# Fitting a minibinder to the strands and helix of a BON domain-containing protein

The surface covered by this 86-residue minibinder belonged to a BON domain-containing protein from Hyphomonas. It combined a short strand rich in aromatic side chains with a helical face where nonpolar residues lay among charged ones.

Target sequence: MSVWFPFGFEQSRAAHDAAKRLRQAFPSLKIDLHDGRIEISGIAPEEEAAILREAADTMIACRKGLAEAA

Starting binder sequence: MSPRLFRAYALDFNLLIEAARKSISPRMYATLKRLLSRVRKAFGRGDDRELRRVRSIAARLRAGTGNSNLRTALLFGILMIDRILE

In silico complex, binder last:
């Protein structure tokens, strides 16, 4: 089972940072970045909501961190 | 939920709706955009009943589709609403 989360070109650095954090937090998941999206594979059906919530929270945090660093 | 955090979630919901656009009907796309608009208005006026109504619609639509892009967008909308109602 997979989910995916789009990002714009301006969000590419935040998306790469988010993917790194998600791989550290969920080492059993396959996380790929391509075509302007993060694709997360290997999700058990009961994990889908938790993984999507964590991915969204991570993307928001990474976007906020980069904006504040500017 | 702060207005600033809400805007970040709303942006992400819209990005997921746009990413689903190519795989869903124009009518379903318009429906998703309307759900986002209703969430924005309900959040702004603190209307928890309206948020629960939108959540119920999203859950019903999600249960009725096998389209993975649509299911992801609807799930995100549900999670966003749940986060507001915490």
């Amino acid at each position: 089972m997979s989910v995916w989360f789009p990002f714009g070109f301006e969000q590419s650095r935040a998306a790469h940072d988010a993917a790194k954090r998600l791989r550290q937090a969920f080492p059993s998941l396959k996380i790929d970045l391509h075509d302007g999206r993060i694709e997360i594979s290997g999700i058990a059906p009961e994990e889908e909501a938790a993984i999507l919530r964590e991915a969204a929270d991570t993307m928001i945090a990474c976007r906020k961190g980069l904006a504040e660093a500017a | 939920m702060s207005p600033r955090l809400f805007r970040a979630y709303a942006l992400d919901f819209n990005l997921l709706i746009e990413a689903a656009r190519k795989s869903i009907s124009p009518r379903m796309y318009a429906t998703l955009k309307r759900l986002l608009s209703r969430v924005r208005k309900a959040f702004g006026r603190g209307d928890d009943r309206e948020l629960r109504r939108v959540r119920s619609i999203a859950a019903r639509l999600r249960a009725g589709t096998g389209n993975s892009n649509l299911r992801t967008a609807l799930l995100f909308g549900i999670l966003m609403i749940d986060r507001i109602l915490e």

All structures and effects on binding described here were computed, and none was measured in a laboratory.

At the start, binder helix 1 reached from the target's Ile60 and Arg63 to its strand residues Trp4, Phe5 and Pro6. Binder helix 4 ran from that strand across the target's Leu52, Arg53 and Asp57, and helix 3 added a salt bridge to the target's Glu48. Each trial made one edit to the incumbent, the best binder so far.

## Helix 1 near the target's Asp57 and Gln11

The first trial, Tyr9Phe, was predicted to be very harmful. The binder's Tyr9 had rested against the target's Ile60 and hydrogen-bonded to its Asp57. Phenylalanine keeps the ring but lacks the hydroxyl, which suggests that the hydrogen bond mattered. The variant could not be placed reliably on the target, so its contacts were unknown.

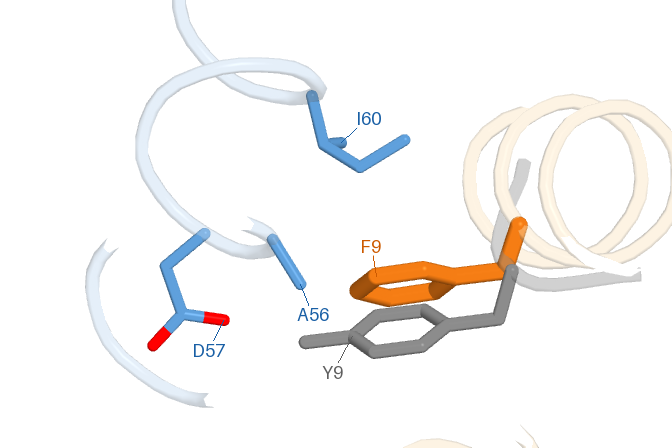
Tyr9Phe, with the old side chain in gray, the new one in orange and the target's Ala56, Asp57 and Ile60 in blue. Only one of the repeated predictions is pictured each time, with dashes for its possible hydrogen bonds; the text follows the consensus of the predictions, so the two can differ.

Leu11Gly was harmless in the prediction, though it offered no gain and was not kept. The binder's Leu11 had only grazed the target's loop residue Gln11, and glycine made no lasting contact. There was apparently little to lose at this position.

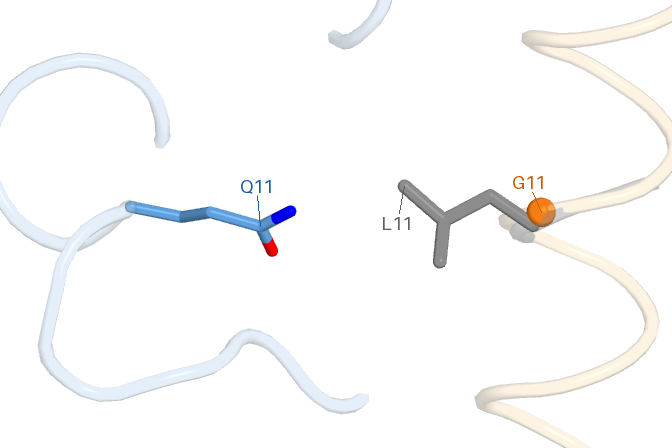
Leu11Gly beside the target's Gln11.

With Tyr9Val, the design was predicted to bind more weakly, and its position on the target was uncertain. Valine has neither the hydroxyl that bonded to the target's Asp57 nor the ring that covered its Ile60. Both replacements removed the hydroxyl, consistent with a need for that polar contact, although the contacts did not explain why valine cost less than phenylalanine.

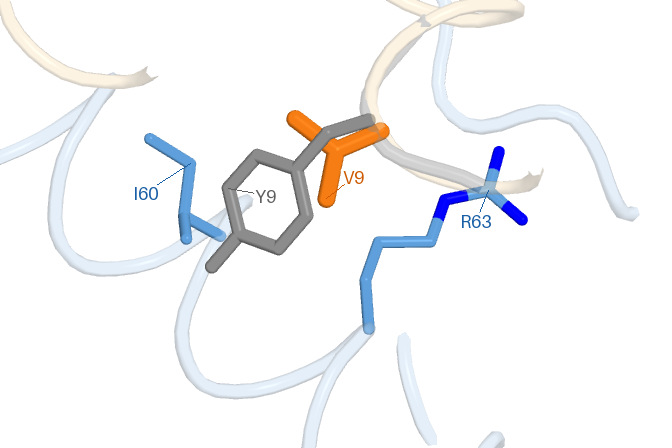
Tyr9Val near the target's Ile60 and Arg63, with the old binder laid onto the new pose.

## Helix 4 from the target's helix to its strands

Arg83His left the prediction essentially unchanged, and the starting design remained the incumbent. The binder's Arg83 had formed a salt bridge with the target's Asp57 while sitting near the positive charge of its Arg53. Histidine instead lay against Arg53 and hydrogen-bonded to it, while the binder's Leu16 lost contact with the target's Phe5. Giving up an attraction and a repulsion together may have evened out.

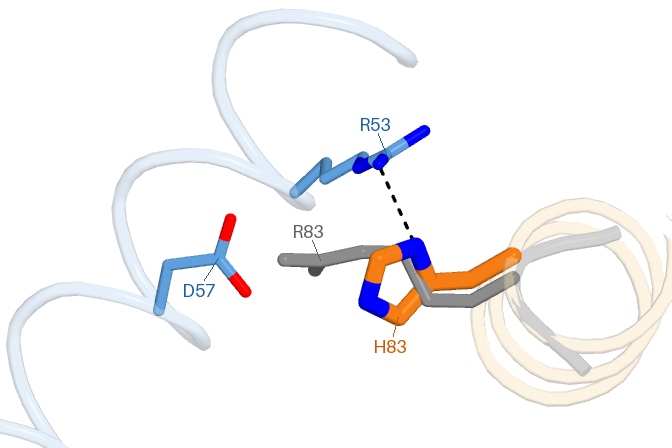
Arg83His with the target's Arg53 and Asp57.

Thr72Ile came out behind in the prediction. The binder's Thr72 had lightly brushed the target's Val3, Trp4 and Leu52, whereas the isoleucine variant gave no trustworthy arrangement of the complex. A more hydrophobic residue might seem suited to those neighbors, but the space may have been too tight, or the threonine hydroxyl may have been useful.

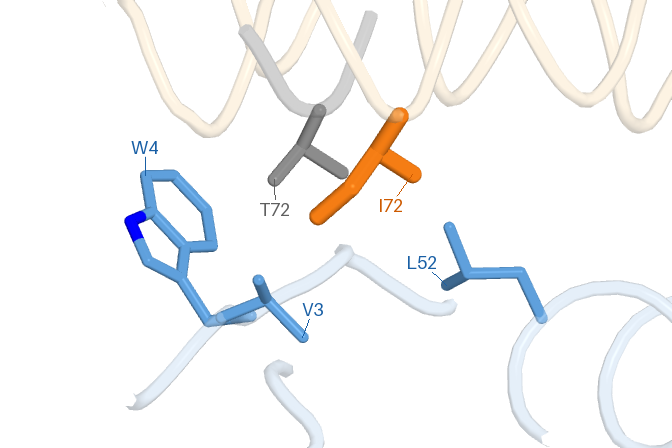
Thr72Ile among the target's Val3, Trp4 and Leu52.

Asn69Asp was predicted to bind much more tightly, and this variant became the incumbent. Like asparagine, aspartate pressed against the target's Trp4 and hydrogen-bonded to it, but its negative charge added a salt bridge to the target's strand residue Arg37. The binder's Leu16 and Thr72 also settled against Trp4, and its Ala19 gained a backbone hydrogen bond to Arg37. Adding a complementary charge with almost no change in shape probably helped seat both helices on the strands.

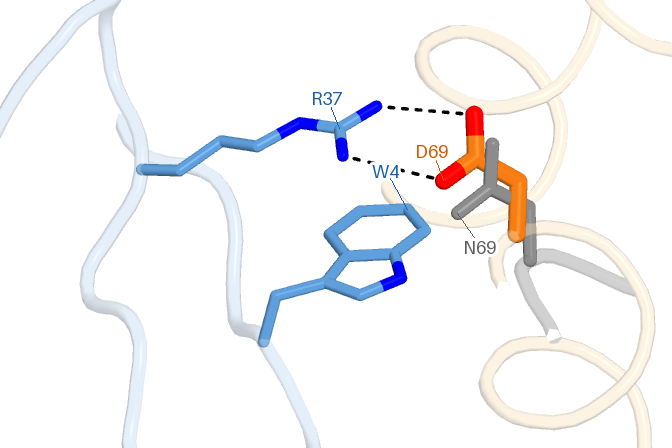
Asn69Asp with the target's Trp4 and Arg37.

## Around the target's Trp4 and Pro6

Leu15Met, in helix 1, was predicted to be very helpful and was carried forward with Asp69. Both leucine and methionine lay against the target's Pro6, and the binder's Ala20 now reached the target's Trp4. Methionine is unbranched and flexible, so it may have let the helix fit more closely, but the modest change in contacts did not fully explain so large a gain.

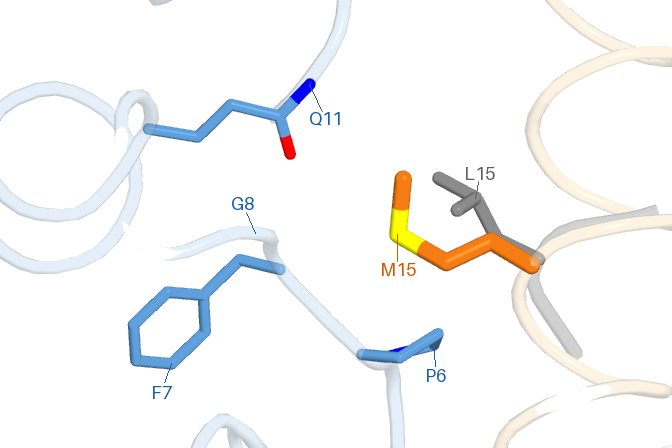
Leu15Met beside the target's Pro6, Phe7, Gly8 and Gln11.

The neighboring edit Leu16Phe came out ahead in the prediction and joined the incumbent. Phenylalanine touched the same target residues as leucine: Trp4, Phe5 and Pro6. Its broad ring plausibly made a better match for the two aromatic side chains and the proline. On helix 4, the binder's Thr72 gained contact with the target's Val3, while the binder's Phe76 parted from the target's Ala56.

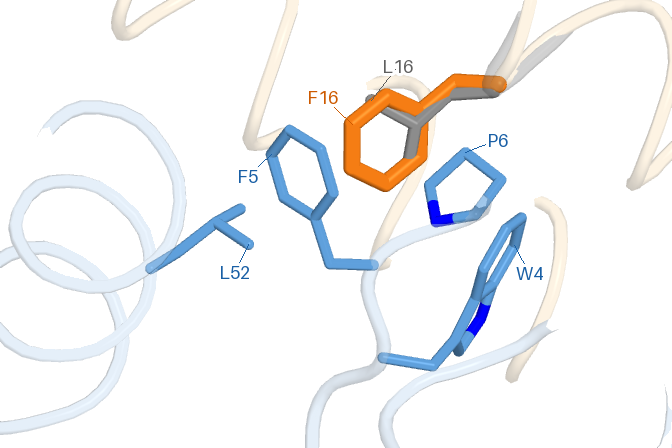
Leu16Phe with the target's Trp4, Phe5, Pro6 and Leu52.

Ala73Val, in helix 4, made no real difference to the prediction and was not adopted. Alanine had made no consistent contact with the target. Valine reached the target's Trp4, and the binder's Asp69 regained a hydrogen bond to that residue. Added contacts alone did not guarantee a better prediction.

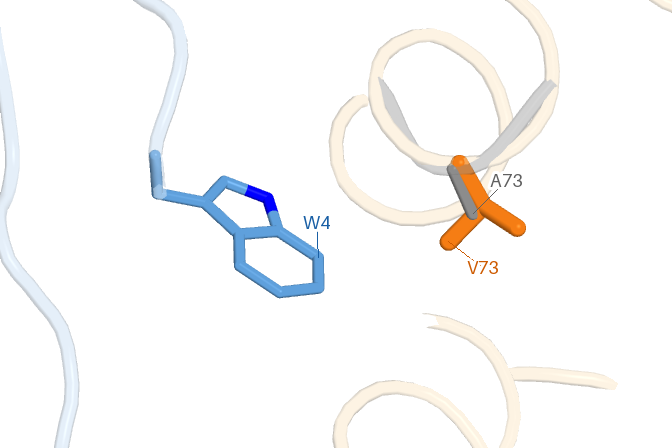
Ala73Val next to the target's Trp4.

Ala19Trp, in helix 1, was predicted to bind much more weakly. Alanine had fitted against the target's Trp4 and made a backbone hydrogen bond with its Arg37. Tryptophan spread over the target's Trp4, Pro6, Asp35 and Arg37, but the hydrogen bond disappeared, as did the contact between the binder's Ala20 and Trp4. The large ring probably prevented the close approach that alanine allowed.

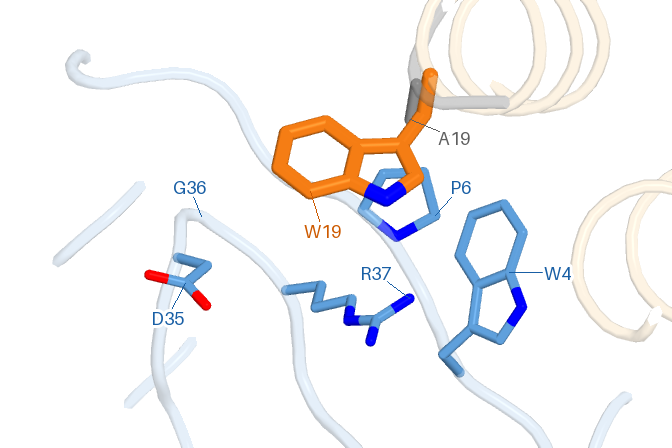
Ala19Trp with the target's Trp4, Pro6, Asp35, Gly36 and Arg37.

Back on helix 4, Asp69Tyr fell far behind in the prediction. Tyrosine leaned on the target's Arg37 but replaced neither the salt bridge nor aspartate's contact with the target's Trp4. The binder's Ala20, Thr72 and Phe76 also lost contacts with the target's strand, despite gains elsewhere. A bulky, neutral ring seemed a poor substitute for a compact negative charge.

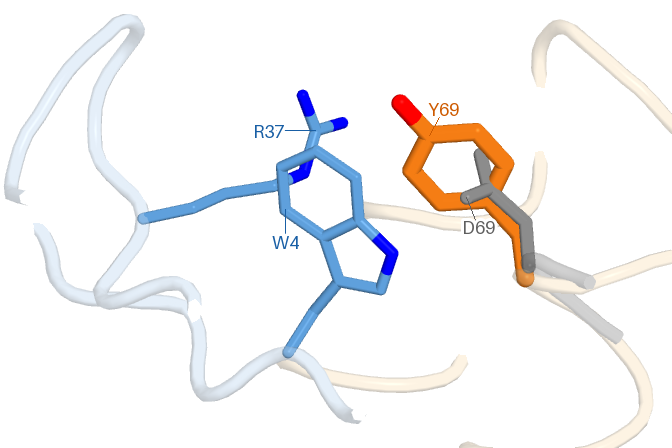
Asp69Tyr beside the target's Trp4 and Arg37.

## The target's charged side chains

Arg83Ala, near the end of helix 4, was predicted to be harmless but no better, so arginine stayed. Alanine gave up the salt bridge to the target's Asp57 and only skimmed its Arg53, while also removing the like-charge pairing there. Together with the histidine variant, this suggested that position 83 contributed little overall.

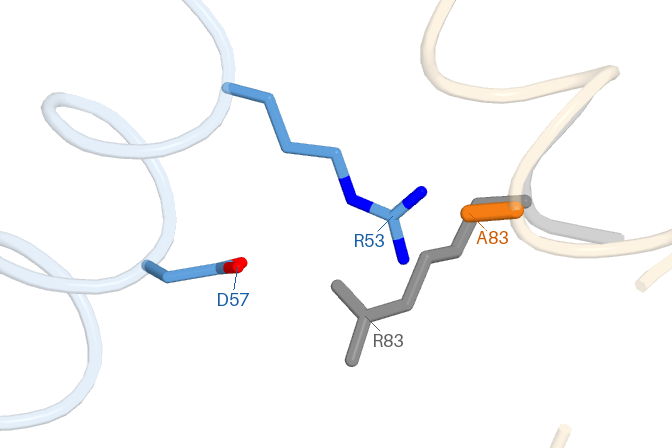
Arg83Ala with the target's Arg53 and Asp57.

In helix 3, Arg62Lys came out level with the incumbent in the prediction and was set aside. Lysine kept the positive charge but did not maintain arginine's salt bridge to the target's Glu48. The binder's Arg71 paired with Glu48 instead, which may have made up for the loss.

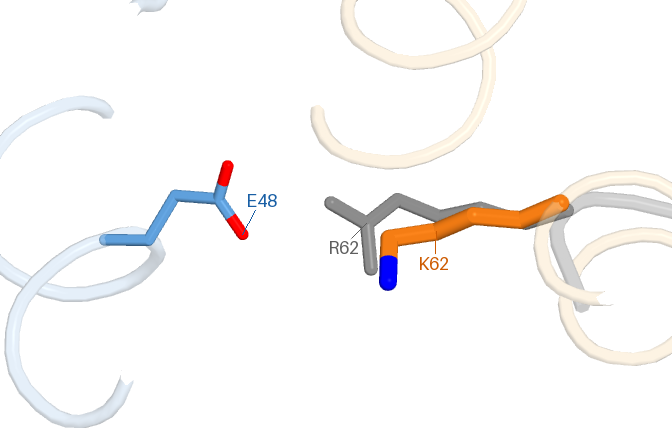
Arg62Lys near the target's Glu48.

Asp69Gly, in helix 4, was predicted to be strongly harmful. Without a side chain, this position lost its hold on the target's Arg37 and Trp4. The binder's Phe16, Ala19 and Ala20 all lost contact with Trp4 too, although helix 1 found other contacts. Asparagine, tyrosine and glycine each compared poorly with aspartate, pointing to the salt bridge as an anchor for this region.

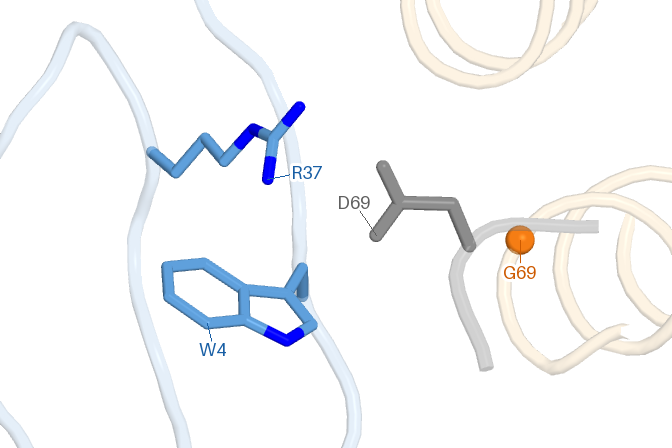
Asp69Gly with the target's Trp4 and Arg37.

## Around the target's Leu52 and Glu48

With Thr72Ser, in helix 4, the design was predicted to bind far more weakly. In the incumbent, threonine nestled against the target's Val3, Trp4 and Leu52. Serine, smaller by a methyl group, scarcely reached them, and the binder's Ala20 lost contact with Trp4. Since the larger isoleucine had also fared poorly, albeit in the starting design, this site appeared to favor threonine's particular size and shape.

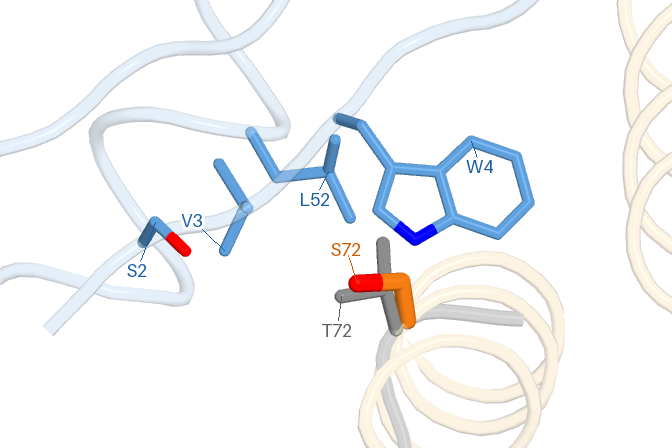
Thr72Ser among the target's Ser2, Val3, Trp4 and Leu52.

Arg62His, in helix 3, was neutral in the prediction and left the incumbent in place. Histidine made no stable target contact, and the binder's Arg71 again took over the salt bridge to the target's Glu48. The binder's Thr72 also gained a hydrogen bond to the target's Trp4. Arg62 thus looked dispensable, at least with another arginine available.

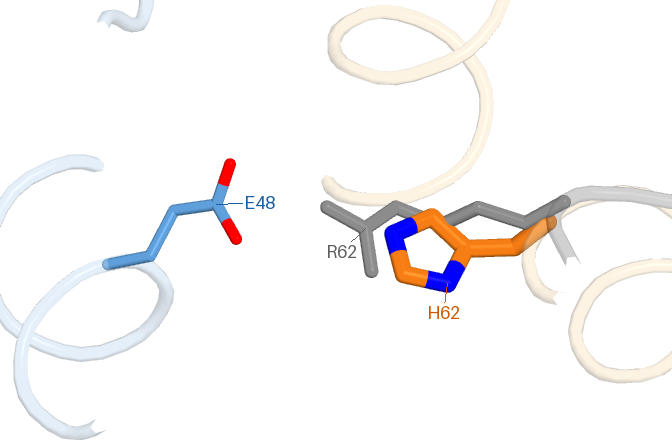
Arg62His near the target's Glu48.

Leu79Tyr, in helix 4, was predicted to be harmful. Leucine had lain across the target's Ala49, Leu52 and Arg53. Tyrosine kept only Arg53 of these and added a hydrogen bond to the target's Asp57, while the binder's Phe76 traded the target's Leu52 for its Ala56. The new polar contact apparently did not repay the lost nonpolar packing around Leu52.

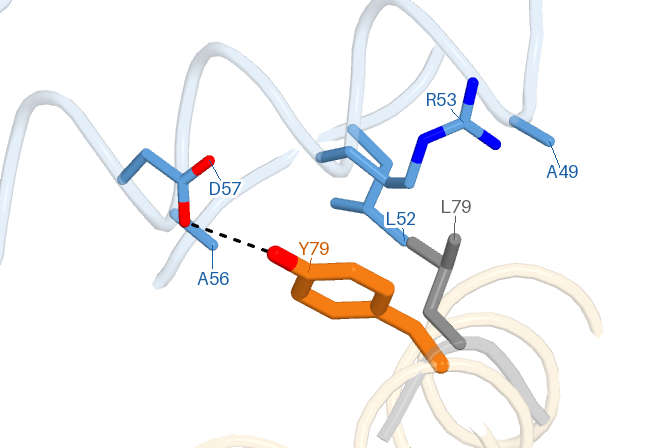
Leu79Tyr with the target's Ala49, Leu52, Arg53, Ala56 and Asp57.

## The whole interface

The best design in the series carried Leu15Met + Leu16Phe + Asn69Asp. It came out far ahead of the start in the prediction, with a confidently modelled interface.

Final binder sequence: MSPRLFRAYALDFNMFIEAARKSISPRMYATLKRLLSRVRKAFGRGDDRELRRVRSIAARLRAGTGNSDLRTALLFGILMIDRILE

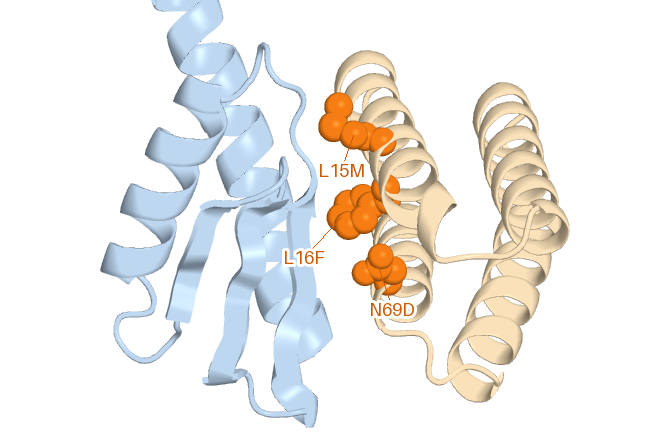
The final complex, with the target in pale blue, the binder in pale orange and the side chains that differ from the start as orange spheres.

On the target's strands, the predictions favored a close fit around Trp4 and a compact negative charge facing Arg37. For the binder, that meant aspartate at 69, flexible methionine at 15 against the target's Pro6 and Phe7, and aromatic phenylalanine at 16. They also favored keeping a small alanine at 19 and threonine at 72.

On the target's helical face, they favored the binder's Tyr9, with its hydroxyl available to the target's Asp57, and nonpolar Leu79 over the target's Leu52. The binder's Asp12, Leu75 and Phe76 also lined the interface but were never varied, while its positions 11, 62, 73 and 83 tolerated the replacements tried. The changes to avoid, according to the predictions, were removing the hydroxyl at 9 or the charge at 69, resizing the side chain at 72, and placing a large ring at 19 or 79.